Interviewer: An aspartate on one strand of our target, the Bacteroidales gliding motility lipoprotein GldH, faces both helices of a 63-residue minibinder.

The target is MKKIVFALISLLFMVVSCNSNKIIFEEYHKMPNLSWNRFDIQKFDIPVPEGGFEADFYLTVRHIPEIPYKELKFNFTFILPSGEIRTADYELEFKDKEGNSLSDCLGDLCDITMPIRKGLLVSDAGVLKIEIENKYTKLEMPGILELGLIAKASKEDL

The starting binder is SIRERLEELRDRLIKELIRVILEGIRLAAGGDPDAVPPRQTERRIAYIQLLIFKIMIVEYLLN

Modelled complex:
């Protein structure tokens, strides 16, 4: 038993060491009162350097395991430094049709991550603004603990 | 008995430990490993360490 546990831990350390490059931006917002009020638009300001960047964007959600809904519907808006605005509606499923969790639940916290946009070119320096609006039908979405926005540099294609 | 409860707890912790390690391997080998935030990987490692600590405590109490 102890030898099997030690071997599994050693294997995990080898896997973790491969995944630390290319993050341009990573920020998490904790929800007050362990709930996401649908009028609490989540805003992120990403500095864009001279020369711009091309990035992949991900939304990550941390929640409690016992939630009374199966999905999060939200609007995601990019406001580029140029003034260009891009917006779309998204749906993140927490449960499958059988009611099984689609989140990565470890103890009393669950995480789930969704790609939002890959390969967004931001040419102008300045601030890239992101706004995330909850489209929940009630005032508060209970059990949402944090929203995280992650931008990773896109891989260059030839 | 207390011993039987401790043995049941140990077995549940070991099953959970195996589940969590296998899920971590699956995510690392998945189609989009870039979609796994570093914070999520760090939390998995910390949770595994906690499970191992709990198993060690239960094993100590059973001896």
């Amino acid at each position: 038993m102890k030898k099997i546990v030690f071997a599994l831990i050693s294997l995990l350390f080898m896997v973790v060491s491969c995944n630390s490059n290319k993050i341009i931006f990573e920020e998490y917002h904790k929800m007050p009162n362990l709930s996401w009020n649908r009028f609490d638009i989540q805003k992120f300001d990403i500095p864009v350097p001279e020369g711009g960047f091309e990035a992949d964007f991900y939304l990550t959600v941390r929640h409690i395991p016992e939630i009374p809904y199966k999905e999060l519907k939200f609007n995601f808006t990019f406001i580029l430094p140029s003034g260009e605005i891009r917006t779309a509606d998204y749906e993140l499923e927490f449960k499958d049709k059988e009611g099984n969790s689609l989140s990565d639940c470890l103890g009393d916290l669950c995480d789930i991550t969704m790609p939002i946009r890959k390969g967004l070119l931001v040419s102008d320096a300045g601030v890239l603004k992101i706004e995330i609006e909850n489209k929940y039908t009630k005032l508060e979405m209970p059990g949402i603990l944090e929203l995280g926005l992650i931008a990773k540099a896109s891989k260059e294609d030839l | 008995s207390i011993r039987e409860r401790l043995e049941e707890l140990r077995d549940r912790l070991i099953k959970e430990l195996i589940r969590v390690i296998l899920e971590g391997i699956r995510l690392a080998a998945g189609g989009d490993p870039d979609a796994v935030p570093p914070r999520q990987t760090e939390r998995r490692i910390a949770y595994i360490q906690l499970l191992i600590f709990k198993i060690m405590i239960v094993e100590y109490l059973l001896n």

What surrounds that aspartate?

Designer: Target D104 meets binder E23, L27, Q40, R43 and R44. Nothing here is measured: structures and binding outcomes are all computed.

Interviewer: The first round mutates the binder's loop with P37A. The proline rests on target T113 and I150. What happens to affinity?

Designer: Predicted affinity falls. Alanine holds no lasting contact and the binder docks differently, so the ring probably helps seat the loop.

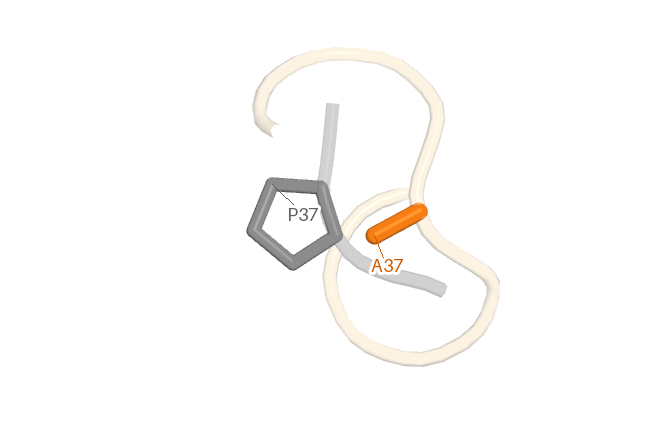
P37A, with the old binder overlaid on the new pose and no target residue in range; close-ups show old side chains gray, new ones orange and target residues blue. The close-ups each come from a single predicted structure, whose polar contacts are dashed; the description keeps to bonds found in a majority of the models.

Interviewer: I45P changes a second-helix residue with no stable target contact. Is it a poorer binder?

Designer: Yes, in the prediction. The pose shifts, and binder P37 leaves target T113 and I150. Proline lacks a backbone NH and may distort the helix.

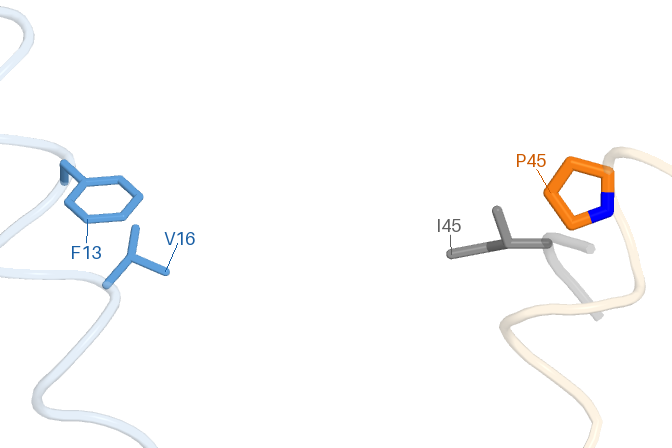
I45P with target F13 and V16.

Interviewer: In V20A+T41I+L50E, only the valine had a partner, target L106. How does it rank against the current lead?

Designer: They look equivalent computationally. A20 grazes L106 and the other two remain unengaged. Binder R19 loses its hydrogen bond to target C105, while new first-helix packing on target L12 and V15 may compensate.

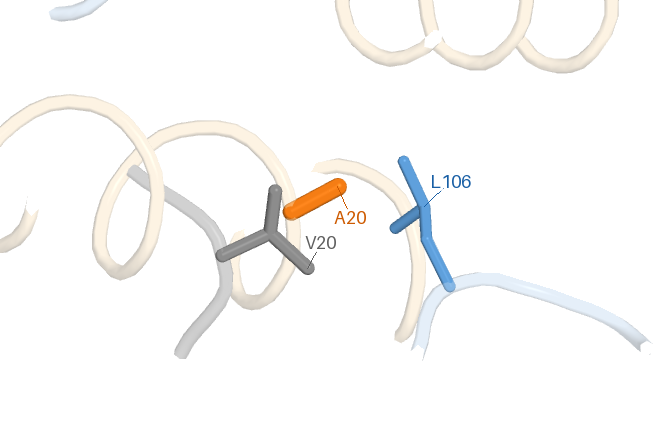
V20A with target L106.

Interviewer: R44S replaces an arginine that salt-bridges target D104 and lies against L106. Is binding preserved, improved or reduced?

Designer: Sharply reduced in the model, with no reliable docking. Serine presumably lacks both the charge for D104 and the reach for L106.

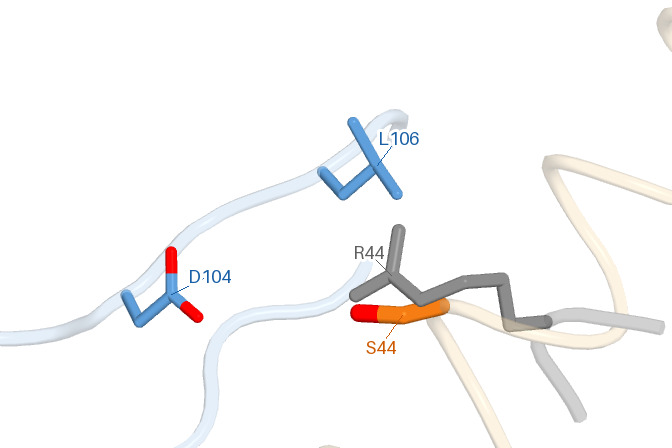
R44S with target D104 and L106.

Interviewer: V20A+A35E alters residues touching target L106 and Y58, respectively. Weaker or stronger?

Designer: Weaker, the model suggests. Both contacts disappear as the binder shifts. A carboxylate may suit that aromatic surface poorly, though this pair cannot establish it.

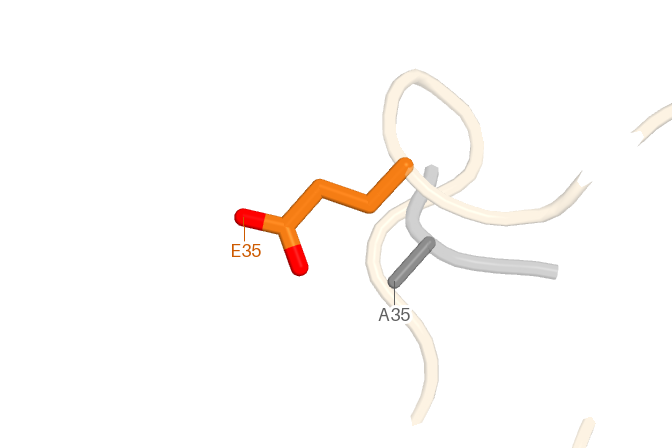
A35E, with the old binder overlaid on the new pose and no target residue in range.

Interviewer: For I21D+L27R+Y47L, the originals touch target L12, D104, and L106 with G107, respectively. What does affinity do?

Designer: It is predicted to fall. R27 gains a salt bridge to D104, but the pose moves, D21 leaves L12 and L47 only brushes L106. Lost packing may outweigh the new charge pair.

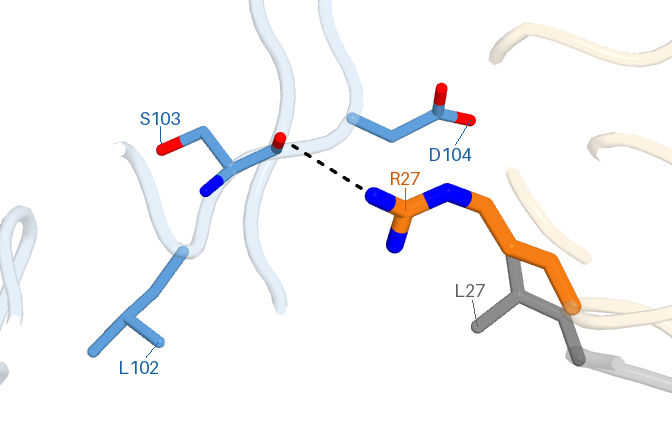
L27R with target L102, S103 and D104.

Interviewer: Take V20L+D34I+P38M. V20 touches target L106, D34's backbone hydrogen-bonds to target K152, and P38 sits on target I23. A poorer binder?

Designer: Far poorer, by prediction. No trustworthy pose emerges, so contacts cannot say which mutation is responsible.

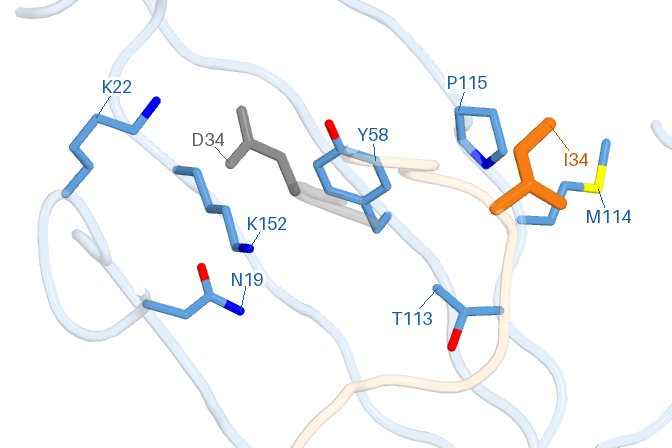
D34I, overlaid on the earlier pose, with target residues including Y58 and K152.

Interviewer: G31P changes a loop glycine with no regular target partner. Which binds more strongly, variant or lead?

Designer: The variant, in the model, so it becomes the current lead. Contacts don't explain this, since proline has no partner either. It may stiffen the loop.

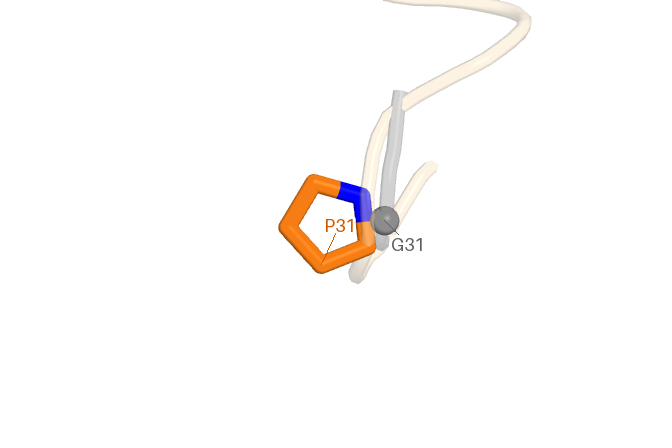
G31P, with no target residue close enough to draw.

Interviewer: Consider R39M+R44L+Q49A. R39 touches target Y28 and pairs with E146, near the like-charged R62. R44 holds target D104 and L106, and Q49 touches target L12. Is binding preserved?

Designer: Predicted binding drops steeply, and the docking is uncertain. Losing R44's charge fits the serine result, but the other mutations may contribute.

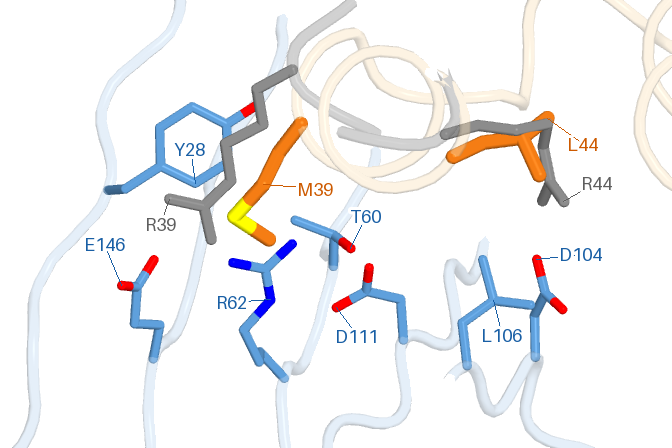
R39M+R44L with target residues including Y28, D104 and E146.

Interviewer: L17A trims a first-helix leucine lying on target L8. Weaker or stronger?

Designer: Probably neither; the predictions are roughly equal, and the lead stays. Alanine still reaches L8, so bulk seems unnecessary here.

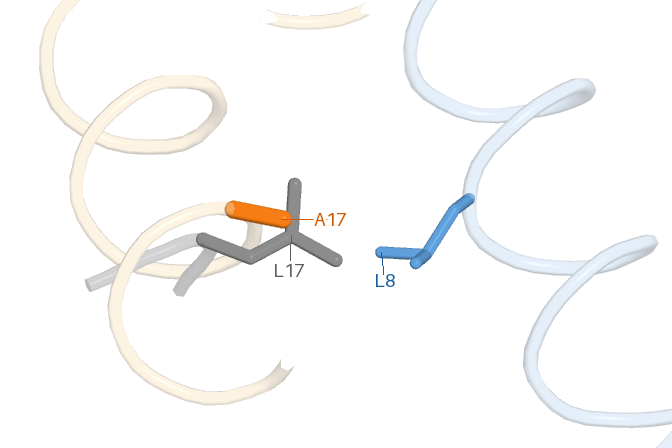
L17A with target L8.

Interviewer: In D32E+R43K, D32 pairs with target K118. R43 salt-bridges target D111 and grips L106 and L109 through packing and backbone hydrogen bonds. Where does affinity go?

Designer: Down, as modelled. Both salt bridges survive, but lysine loses the hydrogen bond to L106 and the packing on L109. Arginine's branched tip probably matters, although D32E is not tested separately.

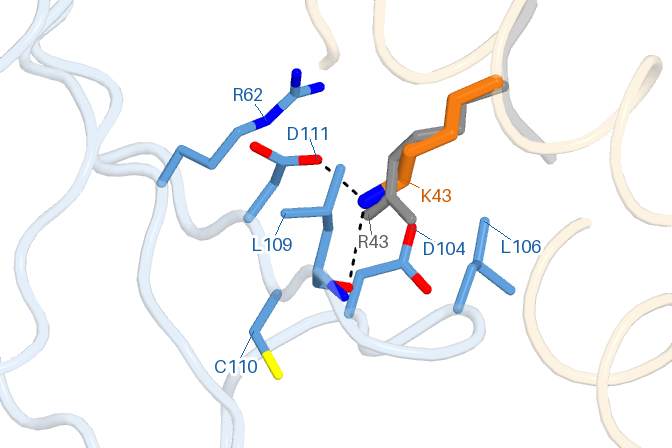
R43K with target residues including L106, L109 and D111.

Interviewer: With R19K+V20L+I21L, R19 hydrogen-bonds to target C105's backbone, V20 touches target L106, and I21 now has no persistent partner. Is this poorer?

Designer: Yes, much poorer in the prediction. K19 loses the bond, while L20 keeps L106 and L21 skims target L11. That bond alone seems an insufficient explanation, since round three lost it without penalty.

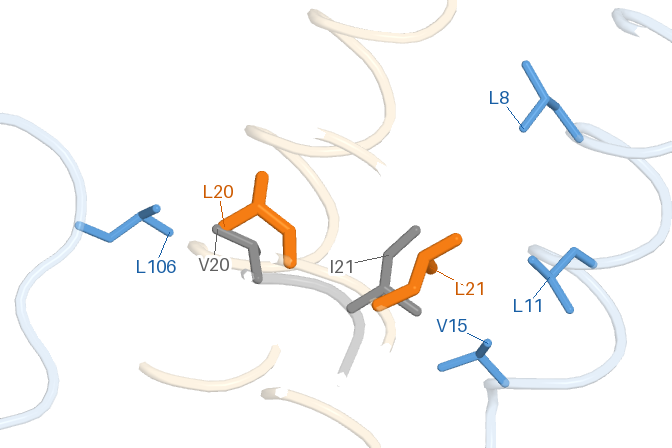
V20L+I21L with target L8, L11, V15 and L106.

Interviewer: Rank I21T+E23Q+A35M against the lead. I21 is unengaged, E23 sits near the like-charged target D104, and A35 touches target Y58.

Designer: The variant is predicted to be stronger and takes the lead. M35 spreads across target Y58, T113, M114 and P115, Q23 removes the charge conflict, and T21 grazes target L11. Added packing and reduced repulsion could both help.

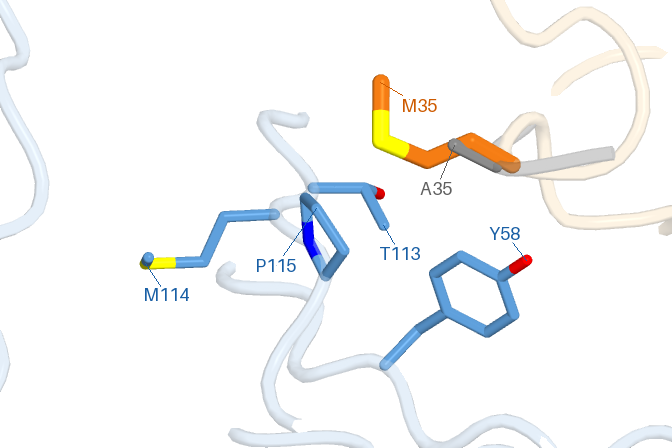
A35M with target Y58, T113, M114 and P115.

Interviewer: In I25N+P37H+Q40S, I25 has no firm contact, P37 now rests on target T60 and I150, and Q40 hydrogen-bonds to target D104 and touches D111. Preserved, improved or reduced?

Designer: Greatly reduced, by computation. H37 adds a hydrogen bond to target Y28, but S40 scarcely reaches either aspartate, and binder M35 leaves target T113 and M114. Those losses plausibly dominate.

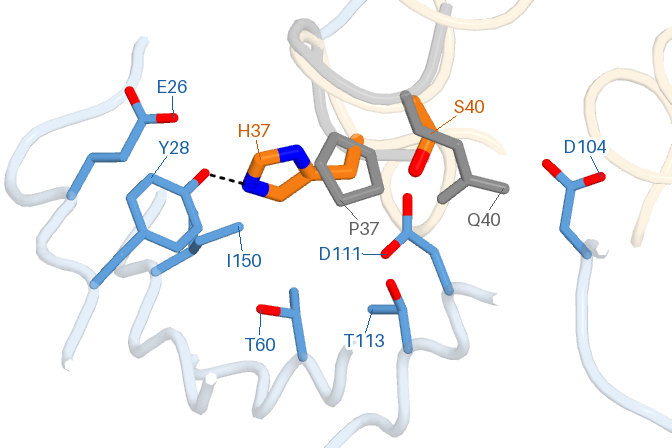
P37H+Q40S with target residues including Y28, D104 and D111.

Interviewer: D34E lengthens a residue that bonds to target K152 through its backbone and now salt-bridges target K155. Weaker or stronger?

Designer: Expected binding is about equal, leaving the lead unchanged. The backbone bond persists and the salt bridge goes, so the bridge looks dispensable.

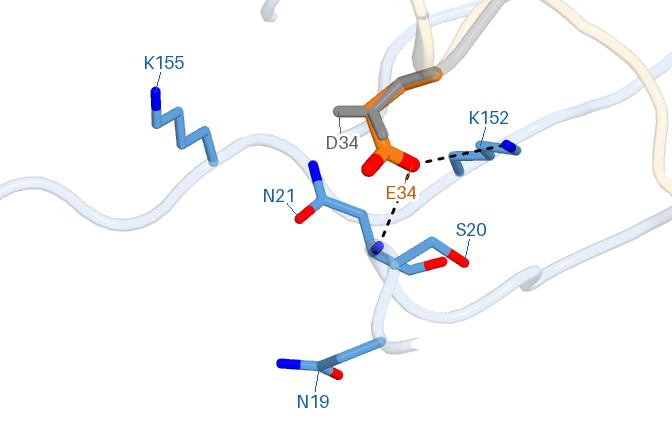
D34E with target residues including K152 and K155.

Interviewer: V20A+P33A changes the valine on target L106 and a loop proline without a settled contact. What happens to affinity?

Designer: Predicted affinity rises, giving a new lead. A20 hardly meets L106, A33 stays unengaged, and binder D32 loses its salt bridge to target K118. The contacts don't account for the gain.

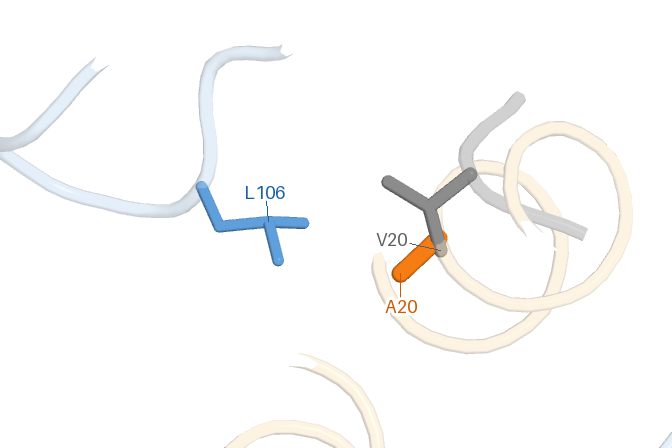
V20A with target L106.

Interviewer: In L22I+A29R+P37S, only the proline engages the target, at T60 and I150. A poorer binder?

Designer: Yes, as modelled. S37 keeps T60 but loses I150, and the other two gain no partners. That fits a preference for proline, without isolating it.

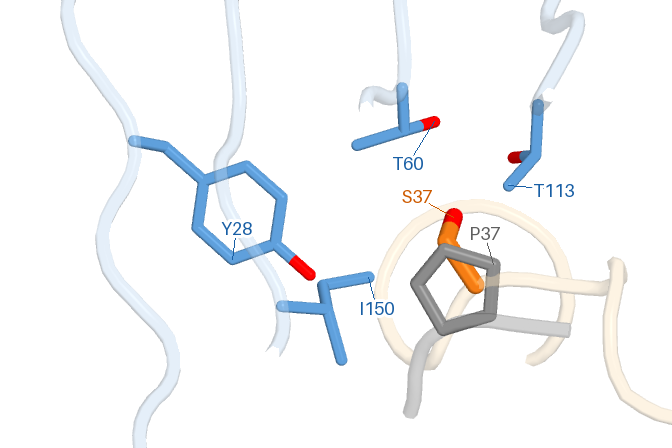
P37S with target Y28, T60, T113 and I150.

Interviewer: For T21L+G24A+I45P, the first two lack stable contacts and I45 brushes target L12. Which binds more strongly?

Designer: The current lead, by a wide predicted margin. L21 gains target L8 and L12, but the pose shifts, pulling binder M35 off target T113 and P37 off T60. A proline within the helix is again a plausible cause.

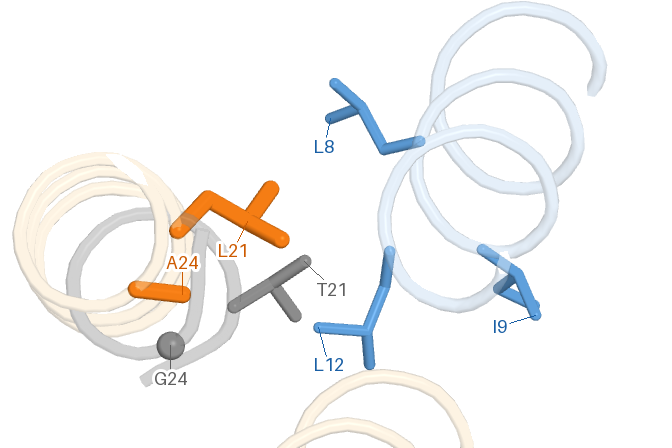
T21L+G24A with target L8, I9 and L12.

Interviewer: Which design is best overall?

Designer: The one carrying V20A+I21T+E23Q+G31P+P33A+A35M. It has a confidently modelled interface and is predicted to bind far better than the start.

Its sequence is SIRERLEELRDRLIKELIRATLQGIRLAAGPDADMVPPRQTERRIAYIQLLIFKIMIVEYLLN

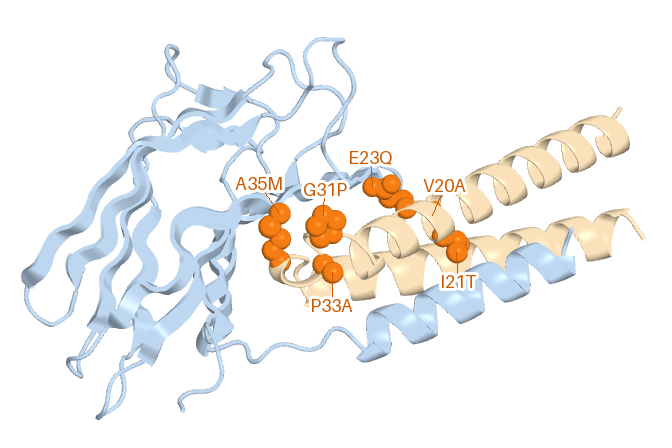
The final complex, with the target pale blue, the binder pale orange and side chains differing from the start as orange spheres.

Interviewer: What does this target want from a binder?

Designer: The predictions favor long polar side chains on the binder's second helix, facing target D104, L106 and D111. The clearest case is arginine at 44, supported by arginine at 43 and glutamine at 40. Binder R39 pairs with target E146, Y47 covers target L106 and G107, and R19 bonds to target C105, though none was mutated alone.

In the binder's loop, they favor proline at 31, proline at 37 against target T60 and I150, and probably a long hydrophobic side chain at 35 over target Y58. A neutral residue at 23 may suit target D104, while 17 and 20 tolerate alanine. They argue against shortening the polar anchors, replacing P37, putting proline at 45, or giving up established packing for a new polar contact.